# Mutating a minibinder against a CheX-like domain

The target is a chemotaxis phosphatase CheX-like domain-containing protein from Myxococcota.

Target sequence: MSALDDAIRDDLLVLFDGFEPSRATADPTDERDLISAWTEISSPSWTGTVGVCGSKSSLIATAPLRGIDPLDWAGELANLAAGRLKYGLQVRTRVLATQGVPSVARGSRLPRRASARVMTLRGPAGTLRVWVDLVDRPGSHGAVARDPGLGPGASRFFD

Starting binder: MTRKEKKEIRKQAKEYAKWLVKKFGEPIPADSILSMFGLTPRKKRKYFKREVKKELKKRGMKILD

Modelled complex:
Amino acid sequence: MSALDDAIRDDLLVLFDGFEPSRATADPTDERDLISAWTEISSPSWTGTVGVCGSKSSLIATAPLRGIDPLDWAGELANLAAGRLKYGLQVRTRVLATQGVPSVARGSRLPRRASARVMTLRGPAGTLRVWVDLVDRPGSHGAVARDPGLGPGASRFFD
Amino acid sequence: MTRKEKKEIRKQAKEYAKWLVKKFGEPIPADSILSMFGLTPRKKRKYFKREVKKELKKRGMKILD
């Protein structure tokens, strides 16, 4: 596991007090109870998404305030995760990234591509999935594909 | 918006700013700290965002463009 991949994991974990990495997968039969939120993030040479997926109870368990709508919080959490990643990438690689407006949807929107890196978290309120999915733009020099911490073939955040 | 509502929003903004300082340290990218956060109506969201920024400045946090 690369030092950059560990740094990305650690940056994202900061947002999820009370949750810890887990090898166990979530029960797929509860998809109707899942909320996904994600934000596009991009640079001149790559594009992708950063996102979270979980039940309303799991998502709201991460919130620092009471009375927040879980769907609104899910969108804000995706926005915060993308911001953490963007800043971390700027400091470490000097790449200026652009962050989009978050999207929120019912159901699972976990990327199914091999390029996706998914971290499963467990806490008292349930399970969360956090993902980073970056791919090189057509005609780029393959910065994501060559960096084991950023692209396809990178180790999962946990095995 | 009433005086009571403004006071509660300021209280929430202070708590959220403290949490952000804990989670990010310095600096914070501007586009990652404020979005469609769950205070309805829109007037309340705008006031909340302004108060969060004010509390972050009090705590010495830089907001990156």

Every structure and change in binding described here is computed, not measured.

## 1. E15D and Y16D

Each mutant is built from the parent, the best binder so far. In the binder's first helix, E15 rests on the target's L65, while Y16 lies against its P64 and W73 and hydrogen-bonds to its E76.

On this prediction, E15D with Y16D would make binding much weaker, and the parent stays. The mutant cannot be placed reliably on the target. A short acid probably suits neither the nonpolar patch nor the negative E76.

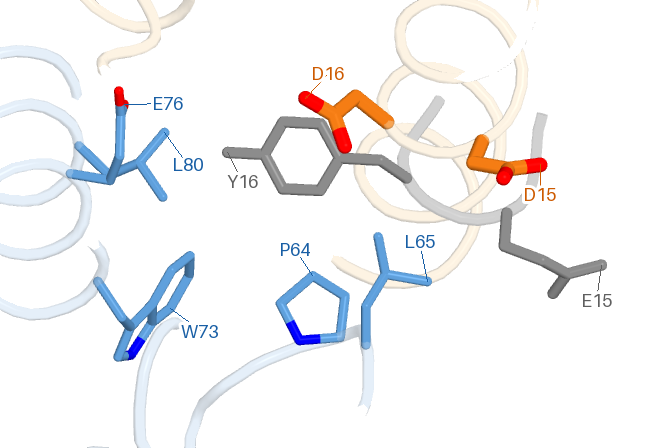
Y16D and E15D near the target's P64, L65, W73 and E76, with old side chains gray, new ones orange and target residues blue. Only one of the repeated predictions is pictured each time, with dashes for its possible hydrogen bonds; the text follows the consensus of the predictions, so the two can differ.

## 2. P27K and L34I

P27, in the binder's first strand, touches the target's Y87. L34, in the second helix, grazes the target's E76 and N79.

The pair leaves the binder stronger in the prediction, and both mutations carry forward. K27 and I34 only brush those same residues, while the binder's K23 gains the target's L15. The contacts offer little explanation.

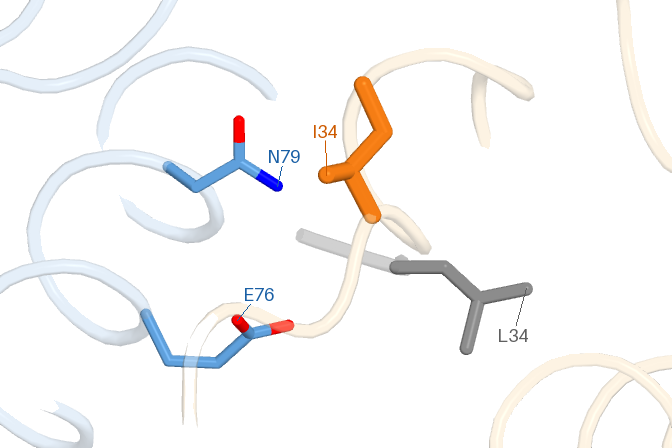
L34I beside the target's E76 and N79.

## 3. F24L and F48V

The binder's F24, in the first helix, covers the target's L80, G83 and R84. F48, in the third helix, meets the target's L65.

When you put in F24L and F48V, predicted affinity falls sharply, so both are dropped. L24 retains only R84, and V48 has no lasting contact. The smaller side chains likely cannot span the space the rings filled.

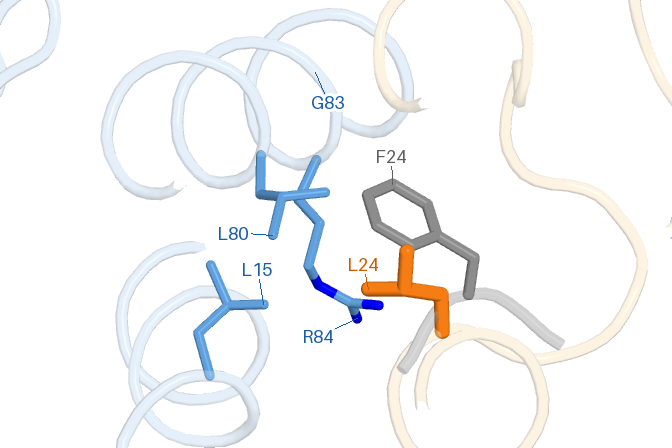
F24L with the target's L15, L80, G83 and R84.

## 4. E15L, S32T and S35R

The binder's E15 leans on the target's L65. In the second helix, S32 makes a backbone hydrogen bond with the target's N79, and S35 grazes its E76.

In terms of binding, this trio presumably makes the binder superior to the parent, which it replaces. Leucine keeps the L65 contact, now without a charge. T32 adds the target's L80 and G83 and a hydrogen bond to Q99. R35 touches the target's N79 and forms backbone hydrogen bonds with E76 and G100. Any of these could contribute.

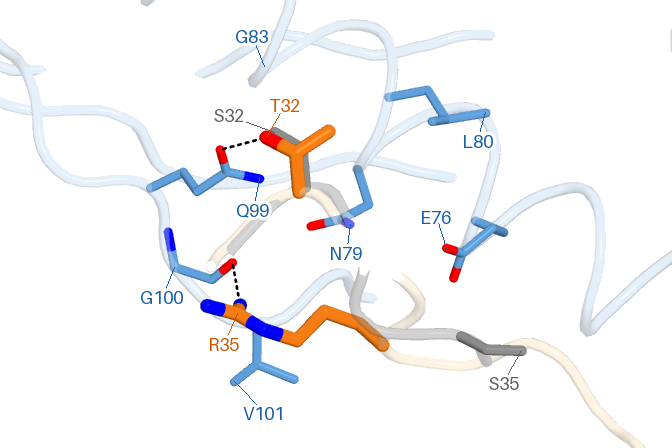
S32T and S35R among the target's E76, N79, L80, G83, Q99 and G100.

## 5. T32S and I34L

These reversions remove the binder's T32, which touches the target's N79, L80, G83 and Q99, and I34, which has a backbone hydrogen bond with the target's E76.

As a variant of the parent, this is predicted to bind about equally well, and the parent stands. S32 keeps only the N79 bond, and L34 loses steady contact. Either the lost contacts matter little or new ones compensate, such as the binder's L20 meeting the target's L80.

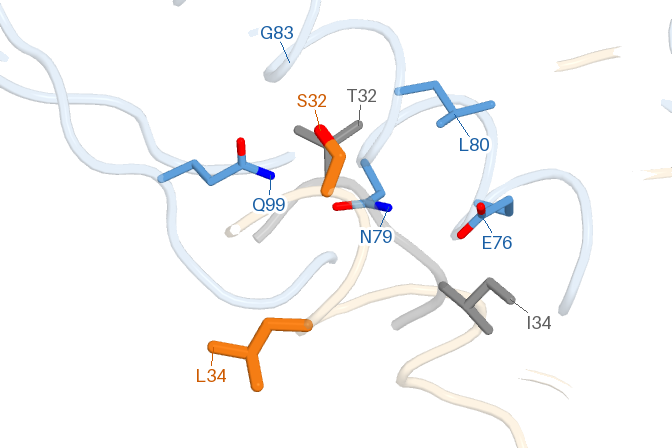
T32S and I34L near the target's E76, N79, L80, G83 and Q99.

## 6. Y16R, K23H and M36L

The binder's Y16 sits against the target's P64, L65 and W73. K23, in the first helix, touches the target's V14 and L15 and forms a salt bridge with D17. M36, in a loop, contacts the target's G75, E76 and P102.

These mutations would make predicted binding far weaker, and none is kept. R16 and L36 merely skim E76, and H23 trades the salt bridge for a hydrogen bond. Lost nonpolar contact and lost charge pairing are both plausible causes.

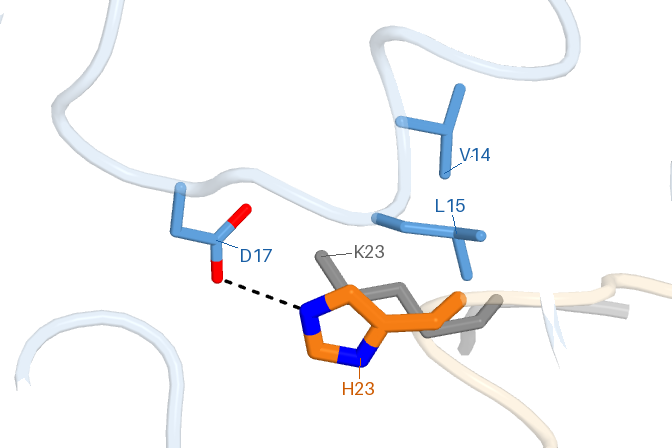
K23H beside the target's V14, L15 and D17.

## 7. K27P, A30V and K49L

The binder's K27 lies against the target's Y87. A30 and K49, in the second and third helices, have no consistent target contact.

The three leave a much weaker binder in the model and are discarded. P27 only brushes Y87, V30 and L49 gain no steady partners, and the binder's R35 loses its bond to the target's G100. Such modest changes do not explain the large drop.

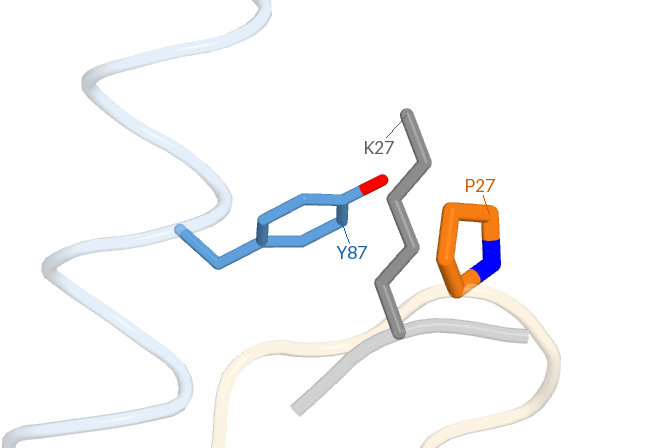
K27P next to the target's Y87.

## 8. T32F and F48I

The binder's T32 contacts the target's N79, L80 and G83 and hydrogen-bonds to Q99. F48 touches the target's L65.

With T32F and F48I in the binder, computed affinity falls steeply, so the parent remains. F32 loses the Q99 bond, I48 loses L65, and the binder's K27, P29 and D31 each give up a contact. The new ring may crowd its neighbors, though mutant 3 also suffered when F48 was replaced.

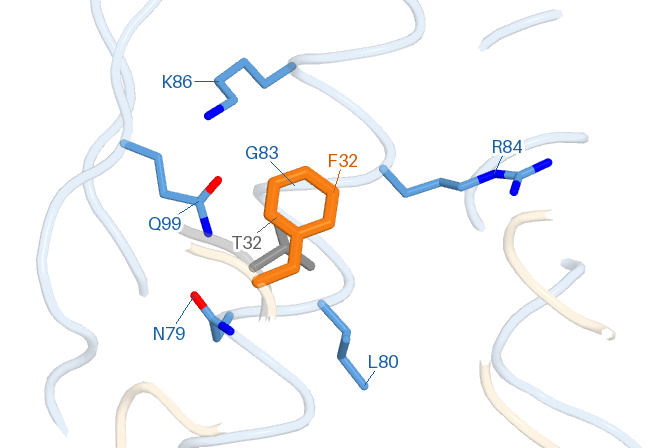
T32F among the target's N79, L80, G83 and Q99.

## 9. K27V and D31E

The binder's K27 rests on the target's Y87. D31, in the second helix, forms a salt bridge with the target's K86 and touches Q99.

For binding, this pair presumably makes the mutant superior, and it becomes the parent. V27 keeps Y87. E31 preserves the salt bridge, adds the target's T98 and hydrogen-bonds to the Q99 backbone. Glutamate's extra carbon plausibly supplies useful reach, although valine may share the credit.

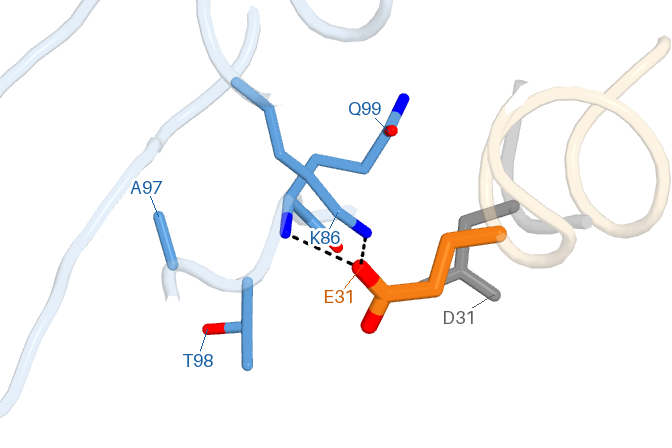
D31E with the target's K86, T98 and Q99.

## 10. P29E and I34M

P29, in the binder's first strand, touches the target's G83 and K86. I34 now has no stable contact.

This variant is expected to bind about as well as the parent, which is retained. E29 forms a salt bridge with K86, touches the target's Y87 and hydrogen-bonds to Q90, while M34 finds no steady partner. Contacts lost by the binder's F24, T32 and R35 may cancel the gains.

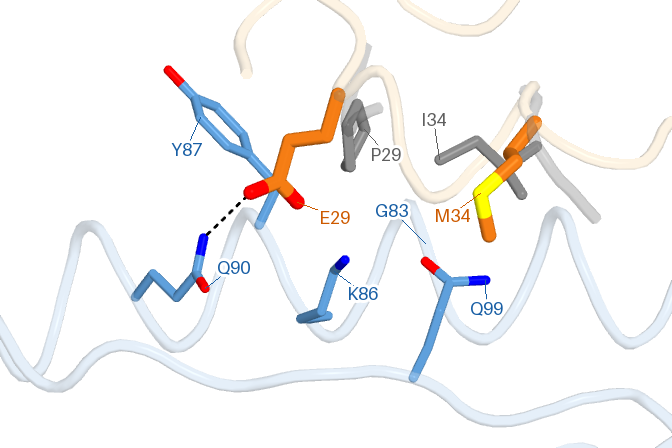
P29E and I34M, with the target's G83, K86, Y87 and Q90.

## 11. L15V and R35G

The binder's L15 meets the target's L65. R35 lies along the target's Q99 and G100, hydrogen-bonding to their backbone.

On this prediction, L15V with R35G would weaken binding, and neither is kept. V15 still touches L65, but G35 offers only a backbone bond with the target's E76. Losing arginine's reach to the Q99 loop seems the likelier cause.

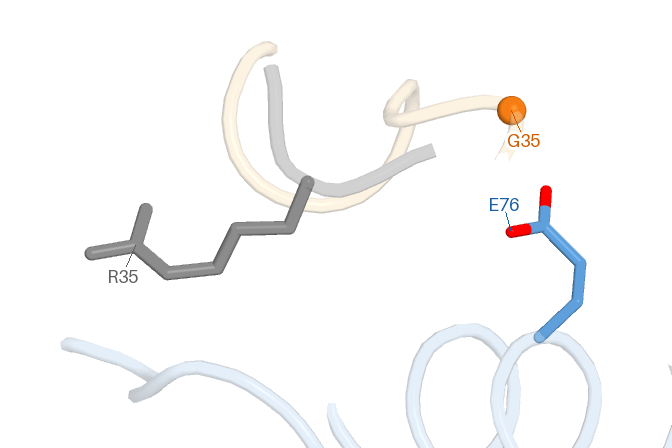
R35G near the target's E76, with the old binder laid onto the new pose.

## 12. Q12L, Y16R and L39V

Q12, in the binder's first helix, skims the target's L65. Y16 covers the target's P64, L65 and W73 and bonds to E76. L39, in a loop, touches the target's I68 and W73.

The trio leaves a far weaker predicted binder and is set aside. L12 still only skims L65, and V39 loses steady contact. R16 forms a salt bridge with E76, which apparently cannot make up for the lost nonpolar contacts.

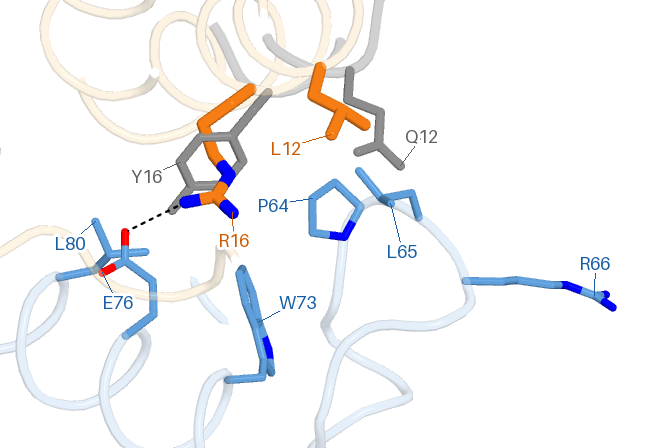
Y16R and Q12L near the target's P64, L65, W73 and E76.

## 13. W19R, L20I and F24M

In the binder's first helix, W19 lies against the target's P64, W73 and L80, L20 grazes L80, and F24 covers L80, G83 and R84.

When you make all three mutations, modelled affinity drops sharply, and the parent stays. R19 holds only P64, I20 brushes P64 and L80, and M24 loses G83. The binder's Y16 also lets go of W73. Flexible chains, one of them charged, probably fit this surface worse than rings do.

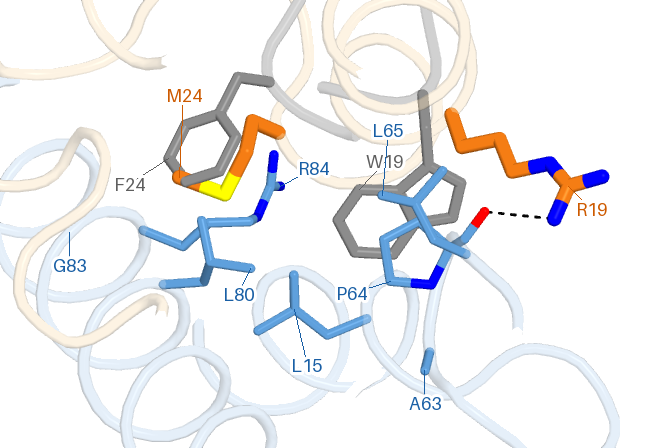
F24M and W19R with the target's P64, L80, G83 and R84.

## 14. W19F and L39S

The binder's W19 touches the target's P64, W73 and L80, and L39 touches its I68 and W73.

In terms of binding, the mutant is presumably inferior to the parent, so it is dropped. F19 keeps tryptophan's partners, while S39 swaps leucine's for hydrogen bonding to the target's D72. The binder's Y16 loses the target's E76. Retaining a ring may explain why the drop is milder than in mutant 13.

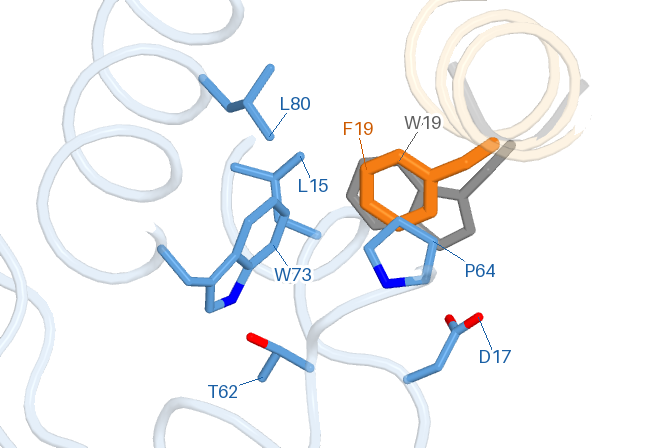
W19F against the target's P64, W73 and L80.

## 15. E31A and L64F

The binder's E31 pairs with the target's K86 and contacts T98 and Q99. L64, in the binder's second strand, rests on the target's Y87.

This variant is predicted to bind much more weakly and is not kept. F64 still meets Y87. A31 touches Q99 and gains a backbone bond with the target's N79, but loses K86 and T98. The missing salt bridge is a likely contributor.

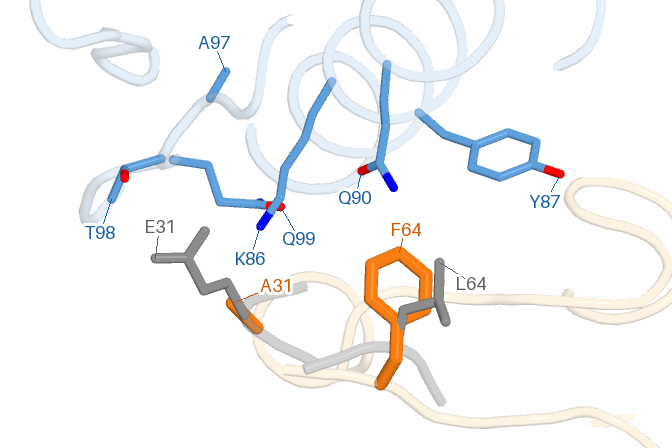
E31A and L64F with the target's K86, Y87, T98 and Q99.

## 16. E31M and L39Q

The binder's E31 links the target's K86, T98 and Q99, while L39 sits against its I68 and W73.

These mutations would make computed binding far weaker, leaving the parent in place. Like alanine, M31 contacts the target's N79 and Q99 but misses K86, suggesting that length cannot replace charge. Q39 leaves the nonpolar patch for the target's D69, which may add to the cost.

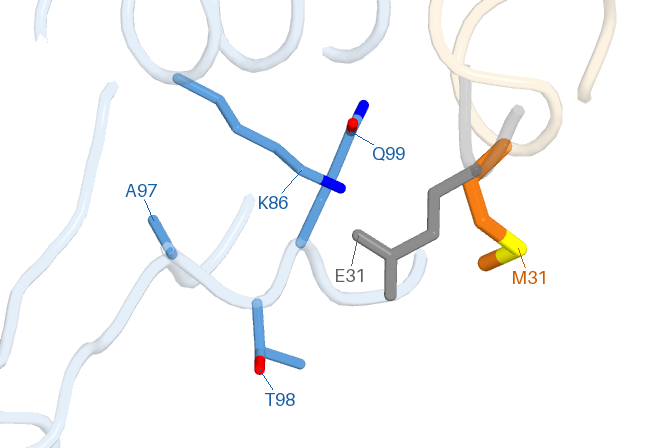
E31M near the target's K86, T98 and Q99.

## 17. E31V and T32V

The binder's E31 has its salt bridge to the target's K86. T32 touches the target's N79, L80 and G83 and hydrogen-bonds to Q99.

The valines leave the binder weaker in the prediction, and the parent stands. V31 touches K86 and Q99 without a salt bridge, and V32 keeps only the backbone bond with N79. Removing both polar groups probably loosens the hold around Q99.

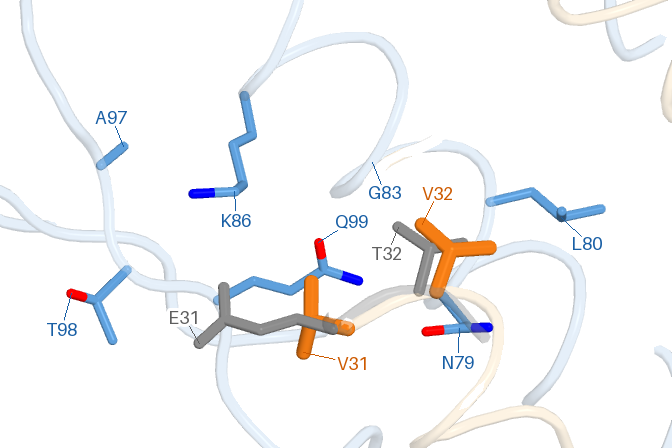
E31V and T32V among the target's N79, L80, G83, K86 and Q99.

## What this target wants

The best design is mutant 9, which differs from the start by E15L, P27V, D31E, S32T, L34I and S35R. Its interface is modelled with confidence, and it is predicted to bind far better than the starting binder.

Final binder: MTRKEKKEIRKQAKLYAKWLVKKFGEVIPAETIIRMFGLTPRKKRKYFKREVKKELKKRGMKILD

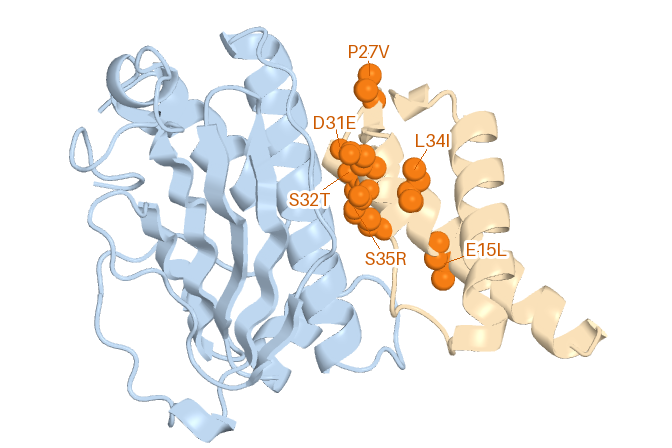
The final complex, with the target pale blue, the binder pale orange and side chains that differ from the start as orange spheres.

Because mutations always came in groups, single-position preferences are inferences. The predictions favor aromatic rings at binder positions 16, 19 and 24, covering the target's P64, L65, W73 and L80. Leucines at 15 and 39 extend that nonpolar contact, and F48 seems worth keeping. The binder's V27 and L64 meet the target's Y87.

For polar contacts, the predictions favor the binder's K23 opposite the target's D17, a glutamate at 31 for the target's K86, and an arginine at 35 reaching the target's Q99 and G100 backbone. Position 32 suits a small hydroxyl side chain, while 29 and 34 look more tolerant.

The changes to avoid, on these predictions, are shrinking the rings or replacing them with charged residues, removing the acid at 31, putting a bulky group at 32, and making 39 smaller or polar.